# Editing a minibinder against A7UA95

The starting design is an 80-residue minibinder with four β-strands and two helices, and the predictions find no reliable way to seat it on its target. That target is the protein with UniProt accession A7UA95, of which the sequence shown may be one domain. All structures and binding outcomes here come from computation, not experiment.

Target: ASLSLLSISDLVPDLQFIFFWMSNAIEILYFIQQKSPAYMQTIELMDDKAGSKESLLSATISANEEAMTILEEVIMYTFQQCVYYITKTLYVVLPGLLDCNPFGTEPSSEQCRRAAGVCVCAVCVMPEAVRRVVSVFQTTSDLLQQYQVHSEIQSQMFAYLFFFTNVSLFNQLIDKGPARGWFQRSRVLQIQASVKILLDWAKGAGHNHLAQKFFAKFCSTVTILASPPQQLSQMSWKALCAEHPSLKPVQLHRILTQYQLMAELGPLPIWQPSSEDEAYIYRTVDLLESFENH

Starting design: SMTYYVFIRTDNPEDLERIAERLRELAREMGLRVEEVIREGDTLLVYIKGTPEQVERFRREVEEWLKSQGIDARVVVLEV

This is the structural model for those sequences.
């Protein structure tokens, strides 16, 4: 048997090495950007006795541009390598969110008793599948903080991780959901609860805005599927499109079709796509999302 | 008000109908809005809206009722 463990903890030494170099490159780039104007001004104030002032300015500009180009390339490369290792692990653990039952996991007796003293102590004992996903995000956060990576790079990394999570879960649900029974009412509610745990982590970690933006398509899908039939059947196609702008018309159409099957509803006139959207749906065959972000 | 899942699992699925009826009755008495009650195997999933104080009281009342009826069941509450 081959080694098959893709735990984020196994990748920590490689990630530490990459974050170390990325952080150093960022610090050097920042230093050059902050100090270059002052140095150039010092050269301009020099007495130009030998006529070398113009040559020194030119050489300094060229050296700064070359250094910044190299550093930007190092930052980009190290960022891409981090993302590669992290998403490789994330890809393996994400499907478990669709199969786990957060309601079936028993809290310890002590956790239950302490929770009973708090207004809502629904200590959702974190299912192992959810814990594995959260662990990837938490470990990434800890490493970024440990190496003091610039906050904008941290935001870009989490934006991509939420985007990756969104695409991976959405594609799995659309592609495998009918065969796996994931559109069943109780399963959708379990998925919603599991997603809530990840979103709570994102909020506590200060990344709520990134999760709201880049995890939107999957979250919208689950919101629709979790809606009670009495409420959802009152919403027109136009209203659903407006409430869920992250969903393409073809995707919303597929989701409503699966909802109708699950709820044993016949076709509903108010869910008929507009003529414009019908034309788009007819032309668009690709339900799945691309992992390429453009 | 907030939205909650109340998860009730029992050793004896035949009790679920009686449990579901009691849950609806209690929620009505407390002014909680029950959006949906789903039965799956040995489990009820109850989707309700209320204040945190209302839902905690609901949980305690359900647990007390279950004990009074000799029903061995577990109640877990999750805020959504």
């Amino acid at each position: 048997a081959s080694l098959s463990l893709l735990s984020i903890s196994d990748l920590v030494p490689d990630l530490q090495f990459i974050f170390f170099w990325m952080s150093n490159a960022i610090e050097i780039l920042y230093f050059i950007q902050q100090k270059s104007p002052a140095y150039m001004q010092t050269i301009e104030l020099m007495d130009d006795k030998a006529g070398s002032k113009e040559s020194l300015l030119s050489a300094t500009i060229s050296a700064n541009e070359e250094a910044m180009t190299i550093l930007e390339e190092v930052i980009m490369y190290t960022f891409q390598q981090c993302v590669y290792y992290i998403t490789k692990t994330l890809y393996v653990v994400l499907p478990g969110l669709l199969d786990c039952n957060p309601f079936g996991t028993e809290p310890s007796s002590e956790q239950c008793r302490r929770a009973a003293g708090v207004c809502v102590c629904a200590v959702c004992v974190m299912p192992e599948a959810v814990r594995r996903v959260v662990s990837v995000f938490q470990t990434t956060s800890d490493l970024l903080q440990q190496y003091q990576v610039h906050s904008e790079i941290q935001s870009q990394m989490f934006a991509y991780l939420f985007f990756f999570t969104n695409v991976s879960l959405f594609n799995q649900l659309i592609d495998k959901g009918p065969a796996r029974g994931w559109f069943q009412r109780s399963r959708v509610l379990q998925i919603q609860a599991s997603v809530k745990i990840l979103l709570d982590w994102a909020k506590g970690a200060g990344h709520n805005h990134l999760a709201q933006k880049f995890f939107a398509k999957f979250c919208s899908t689950v919101t629709i599927l979790a809606s009670p039939p009495q409420q959802l059947s009152q919403m027109s196609w136009k209203a659903l499109c407006a409430e869920h702008p992250s969903l393409k018309p073809v995707q919303l159409h597929r989701i409503l079709t699966q909802y109708q099957l699950m709820a044993e509803l016949g076709p509903l006139p108010i869910w008929q796509p507009s003529s414009e959207d019908e034309a788009y749906i007819y032309r668009t065959v690709d339900l799945l999302e691309s992992f390429e972000n453009h | 008000s907030m939205t909650y899942y109340v998860f009730i699992r029992t050793d004896n699925p035949e009790d679920l109908e009686r449990i579901a009826e009691r849950l609806r009755e209690l929620a009505r008495e407390m002014g909680l809005r029950v959006e949906e009650v789903i039965r799956e195997g040995d489990t009820l999933l109850v989707y309700i809206k209320g204040t945190p104080e209302q839902v905690e009281r609901f949980r305690r009342e359900v647990e007390e009722w279950l004990k009074s009826q000799g029903i061995d069941a577990r109640v877990v509450v999750l805020e959504v």

Each variant is compared with its parent, the best design so far. Residues numbered up to 80 are the binder's, and every target residue mentioned is numbered above 100.

## F7→I + K49→E

The variant with F7→I + K49→E is expected to be a stronger binder than the starting design. Strand 1 trades an aromatic ring for a branched aliphatic side chain, and a charge on strand 3 is reversed. Neither design docks convincingly, so contacts cannot explain the gain. Both edits are carried forward.

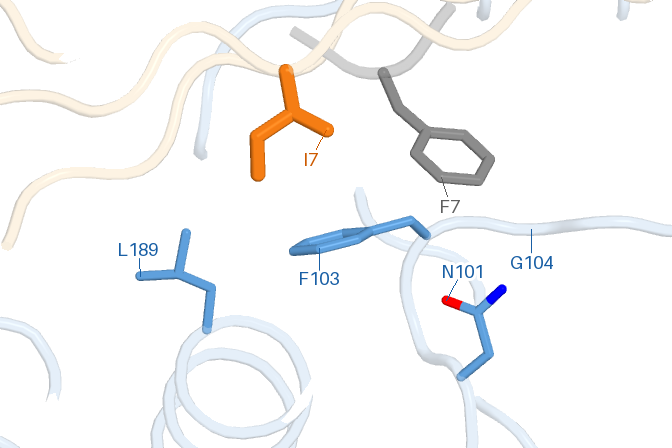
F7→I near target N101, F103, G104 and L189, with the old side chain gray, the new one orange and target residues blue. The close-ups each come from a single predicted structure, whose polar contacts are dashed; a bond that most other predictions lack is treated as absent in the text.

## I7→V + R9→L + E36→D + E63→Q

Combining I7→V + R9→L + E36→D + E63→Q is expected to give a weaker binder. Two side chains shorten and two lose their charge, but with the placement still uncertain, the loss cannot be traced to any of them. The parent stays.

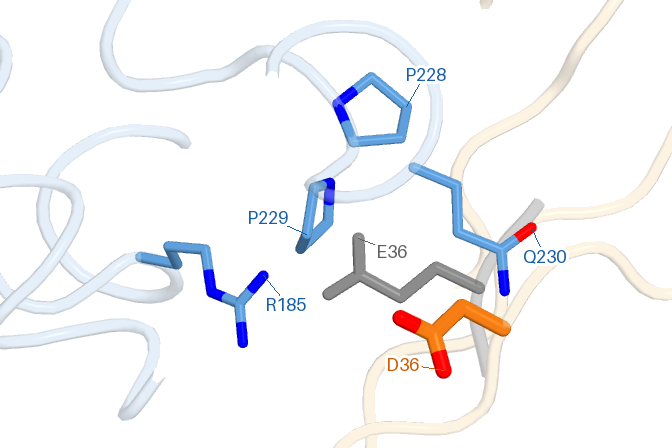
E36→D with target R185, P228, P229 and Q230.

## E40→Q + T43→Y + Y47→I + E49→K

With E40→Q + T43→Y + Y47→I + E49→K, the design is expected to be a slightly stronger binder, and it becomes the parent. It now has a credible placement, with its sheet against the target. On strand 3, Y43 rests against target F103 and hydrogen-bonds to Q190, roles that suit a ring tipped with a hydroxyl. I47 meets the similarly aliphatic target L189. Q40 only grazes target S186, and the restored K49 has no lasting partner. The new nonpolar contacts plausibly help, although no edit is isolated.

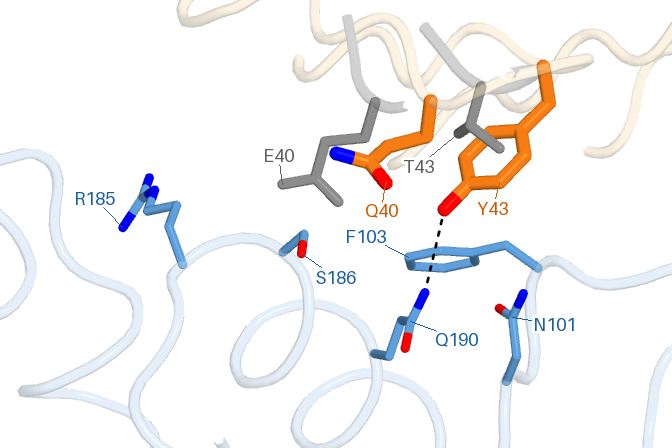
E40→Q and T43→Y with target N101, F103, R185, S186 and Q190.

## Q40→E + L45→Y

Q40→E + L45→Y is expected to make a far stronger binder. On strand 3, Y45 keeps the leucine's contacts with target F103 and L189, extends to S186 and hydrogen-bonds to Q190. Tyrosine seems well matched to this patch, where nonpolar and polar side chains lie together. On strand 2, E40 turns a glancing contact with target S186 into a hydrogen bond.

The binder also shifts: its Y5 moves from target F103 to Q192, its E35 reaches P228 and Q231, and its R9 leaves G104. The gain cannot be divided between the two edits, and both are kept.

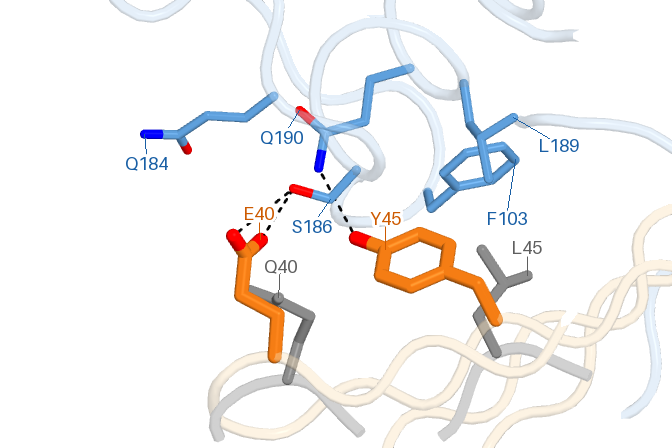
L45→Y and Q40→E with target F103, Q184, S186, L189 and Q190.

## I7→V

On its own, I7→V is expected to leave binding about the same. Valine is one carbon smaller, yet it still reaches target F103 from strand 1. Binder V76 gains contacts with target F103 and C124 while I47 loses L189 and P228, changes that may cancel. The parent is retained.

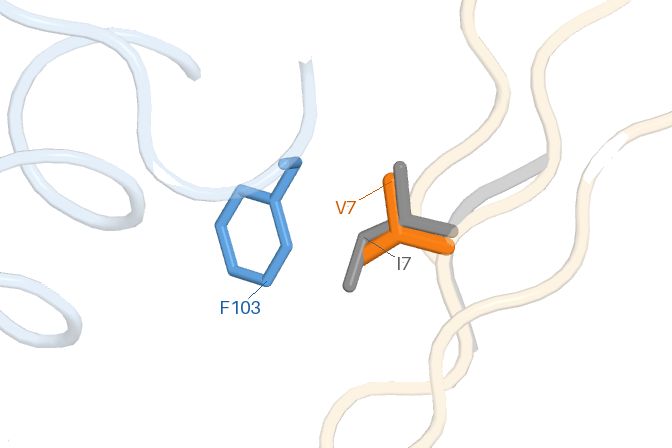
I7→V beside target F103.

## K67→E

The K67→E variant is expected to bind about as well as the parent and is not adopted. Either side chain on helix 2 lies against target A115, A116 and V118. These partners are uncharged, so the contact probably depends more on the side chain's carbon stem than on the charge at its tip.

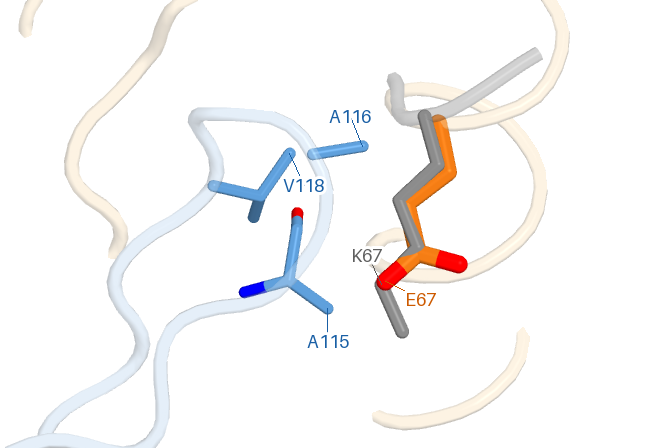
K67→E with target A115, A116 and V118.

## E79→D

E79→D makes no appreciable difference to predicted binding. Both acids on strand 4 merely brush target K196, so shortening the side chain probably has little to disturb, despite the opposite charge nearby. Elsewhere, binder R9 gains a salt bridge to target E106, while E35 and E36 lose contacts with target Q231 and P228, respectively. E79 stays.

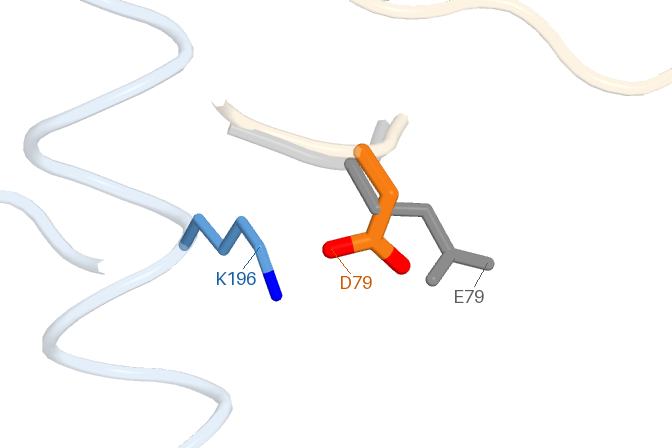
E79→D beside target K196.

## K49→T + L78→F

After K49→T + L78→F, the design is expected to be neither a stronger nor a weaker binder. On strand 4, phenylalanine sits among the same target residues as leucine: F103, C124, A193 and K196. This site appears to accept either large hydrophobic side chain. Position 49 remains at the fringe, skimming target Q231. The parent is unchanged.

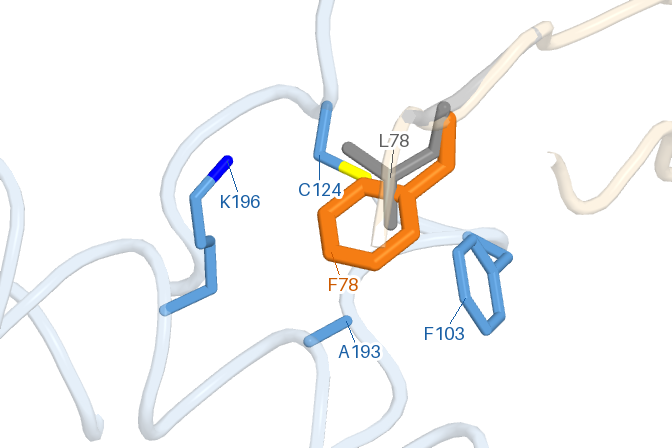
L78→F with target F103, C124, A193 and K196.

## R9→L + Y45→L

The variant carrying R9→L + Y45→L is expected to be a far weaker binder and is discarded. It no longer has a reliable placement. In the parent, R9 has no consistent target partner, whereas Y45 contacts F103, S186 and L189 and hydrogen-bonds to Q190. Losing that ring and hydroxyl is therefore a likely cause. However, an earlier parent docks with L45, and R9→L also appears in the weaker four-edit variant, so it may share the blame.

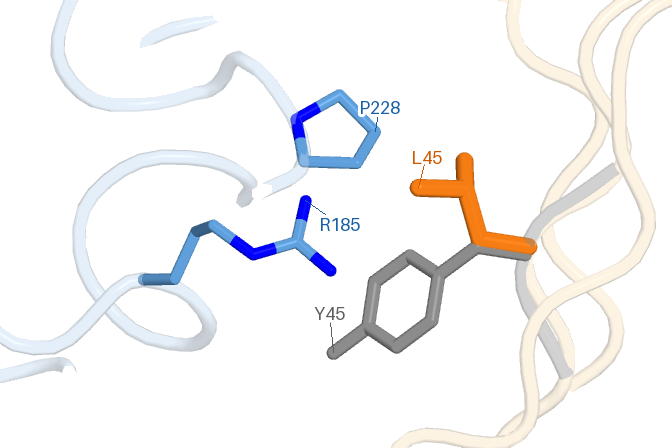
Y45→L with target R185 and P228, the old binder superimposed on the new pose.

## I7→V + E40→T + L78→F

Together, I7→V + E40→T + L78→F are expected to yield a stronger binder, and all three are carried forward. V7 and F78 keep their predecessors' partners, while T40 gives up the hydrogen bond to target S186. Binder I38 gains target L189 and V76 gains F103, though Y5, I47 and K67 lose contacts.

Neither I7→V nor L78→F improves the earlier variant that contains it. Because both positions touch target F103, a smaller side chain at one may complement a larger one at the other, but a contribution from T40 cannot be excluded.

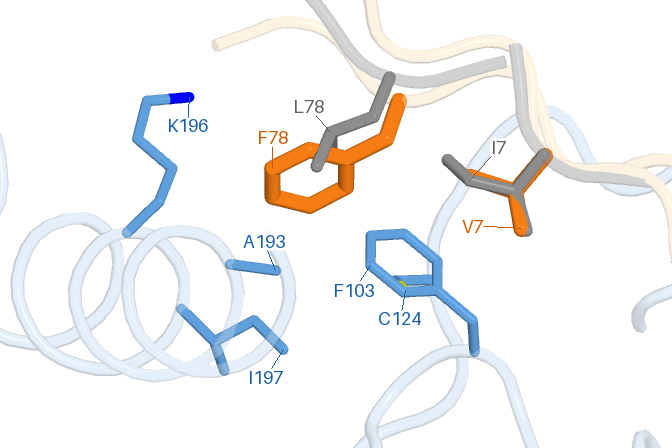
L78→F and I7→V with target F103, C124, A193, K196 and I197.

## V80→Q

V80→Q is expected to produce a weaker binder, so valine stays. At the binder's C-terminus, glutamine maintains contact with target Q192 and adds a hydrogen bond to it. Binder Y5 exchanges its packing against Q192 for a hydrogen bond, and I38 loses target L189. Exposed hydrogen bonds compete with water, so the new ones may not repay the lost packing.

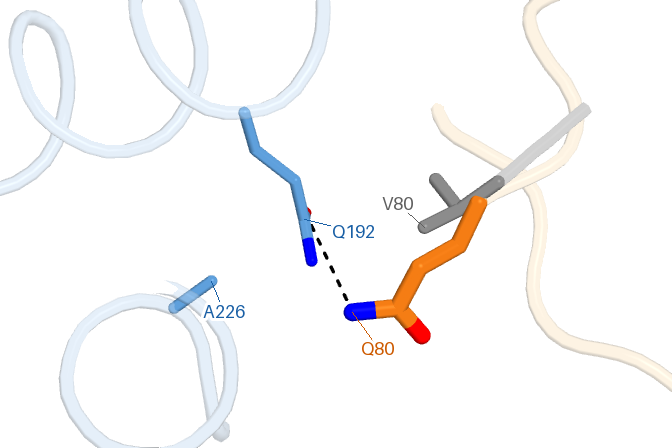
V80→Q with target Q192 and A226.

## A73→I

With A73→I, expected binding is essentially level with the parent's, and the edit is dropped. The alanine, on strand 4, forms backbone hydrogen bonds with target G117 and C119, and isoleucine retains the link to C119. Because this pairing uses main-chain atoms, a bigger side chain may have little to add.

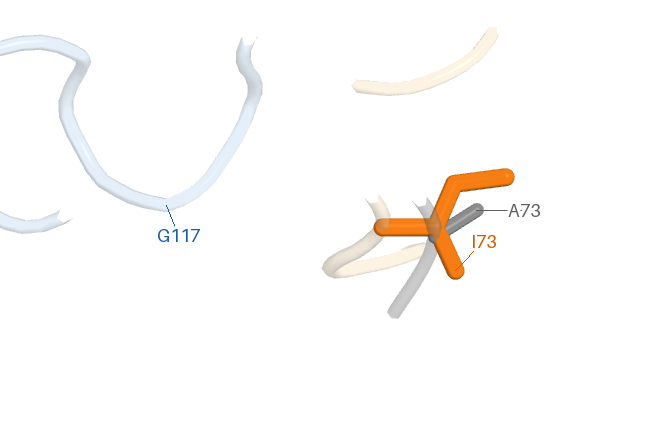
A73→I beside target G117.

## K49→T

Made alone, K49→T is expected to give an equivalent binder and is not kept. Lysine and threonine both scarcely reach target Q231, which suggests that this strand 3 position contributes little to the interface.

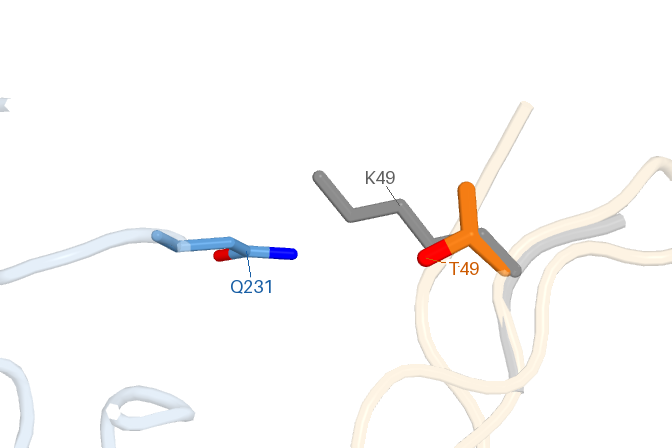
K49→T beside target Q231.

## T40→E + I47→V + K49→T

T40→E + I47→V + K49→T leaves predicted binding about where it was. E40 recovers the hydrogen bond to target S186, while the shorter V47 largely withdraws from target L189, and T49 stays peripheral. A gain and a loss may offset each other, or both may simply be small. The parent stands.

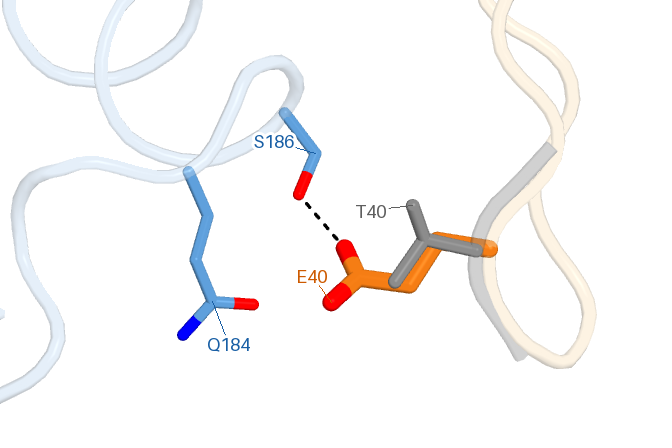
T40→E with target Q184 and S186.

## What the target wants from a binder

The best design is the variant made by I7→V + E40→T + L78→F. It differs from the start by F7→V + E40→T + T43→Y + L45→Y + Y47→I + L78→F, has a confidently modelled interface, and is expected to be a far stronger binder.

Final design: SMTYYVVIRTDNPEDLERIAERLRELAREMGLRVEEVIRTGDYLYVIIKGTPEQVERFRREVEEWLKSQGIDARVVVFEV

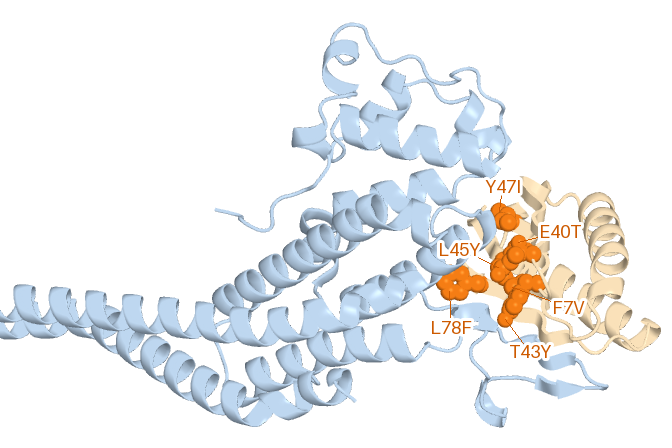
The final complex, with the target pale blue, the binder pale orange and side chains that differ from the start as orange spheres.

The predictions favor a binder that pairs a strand with the target and covers F103 and L189 with its sheet. Binder A73, V75 and V77 form backbone hydrogen bonds along target G117, C119 and C121, while helix 2 leans on A115, V118 and V120. Hydrophobic V7, V76 and F78 gather around target F103, and aliphatic I38 and I47 cover L189. Tyrosines at 43 and 45 combine contact with F103 and hydrogen bonds to target N101 and Q190, respectively. Binder R9 and E36 add salt bridges to target E106 and R185.

The predictions tolerate the substitutions tried singly at 49, 67, 73 and 79 without rewarding them. They disfavor replacing R9 and Y45 together with leucine, and they prefer nonpolar valine at 80 to glutamine, even though glutamine offers an extra hydrogen bond.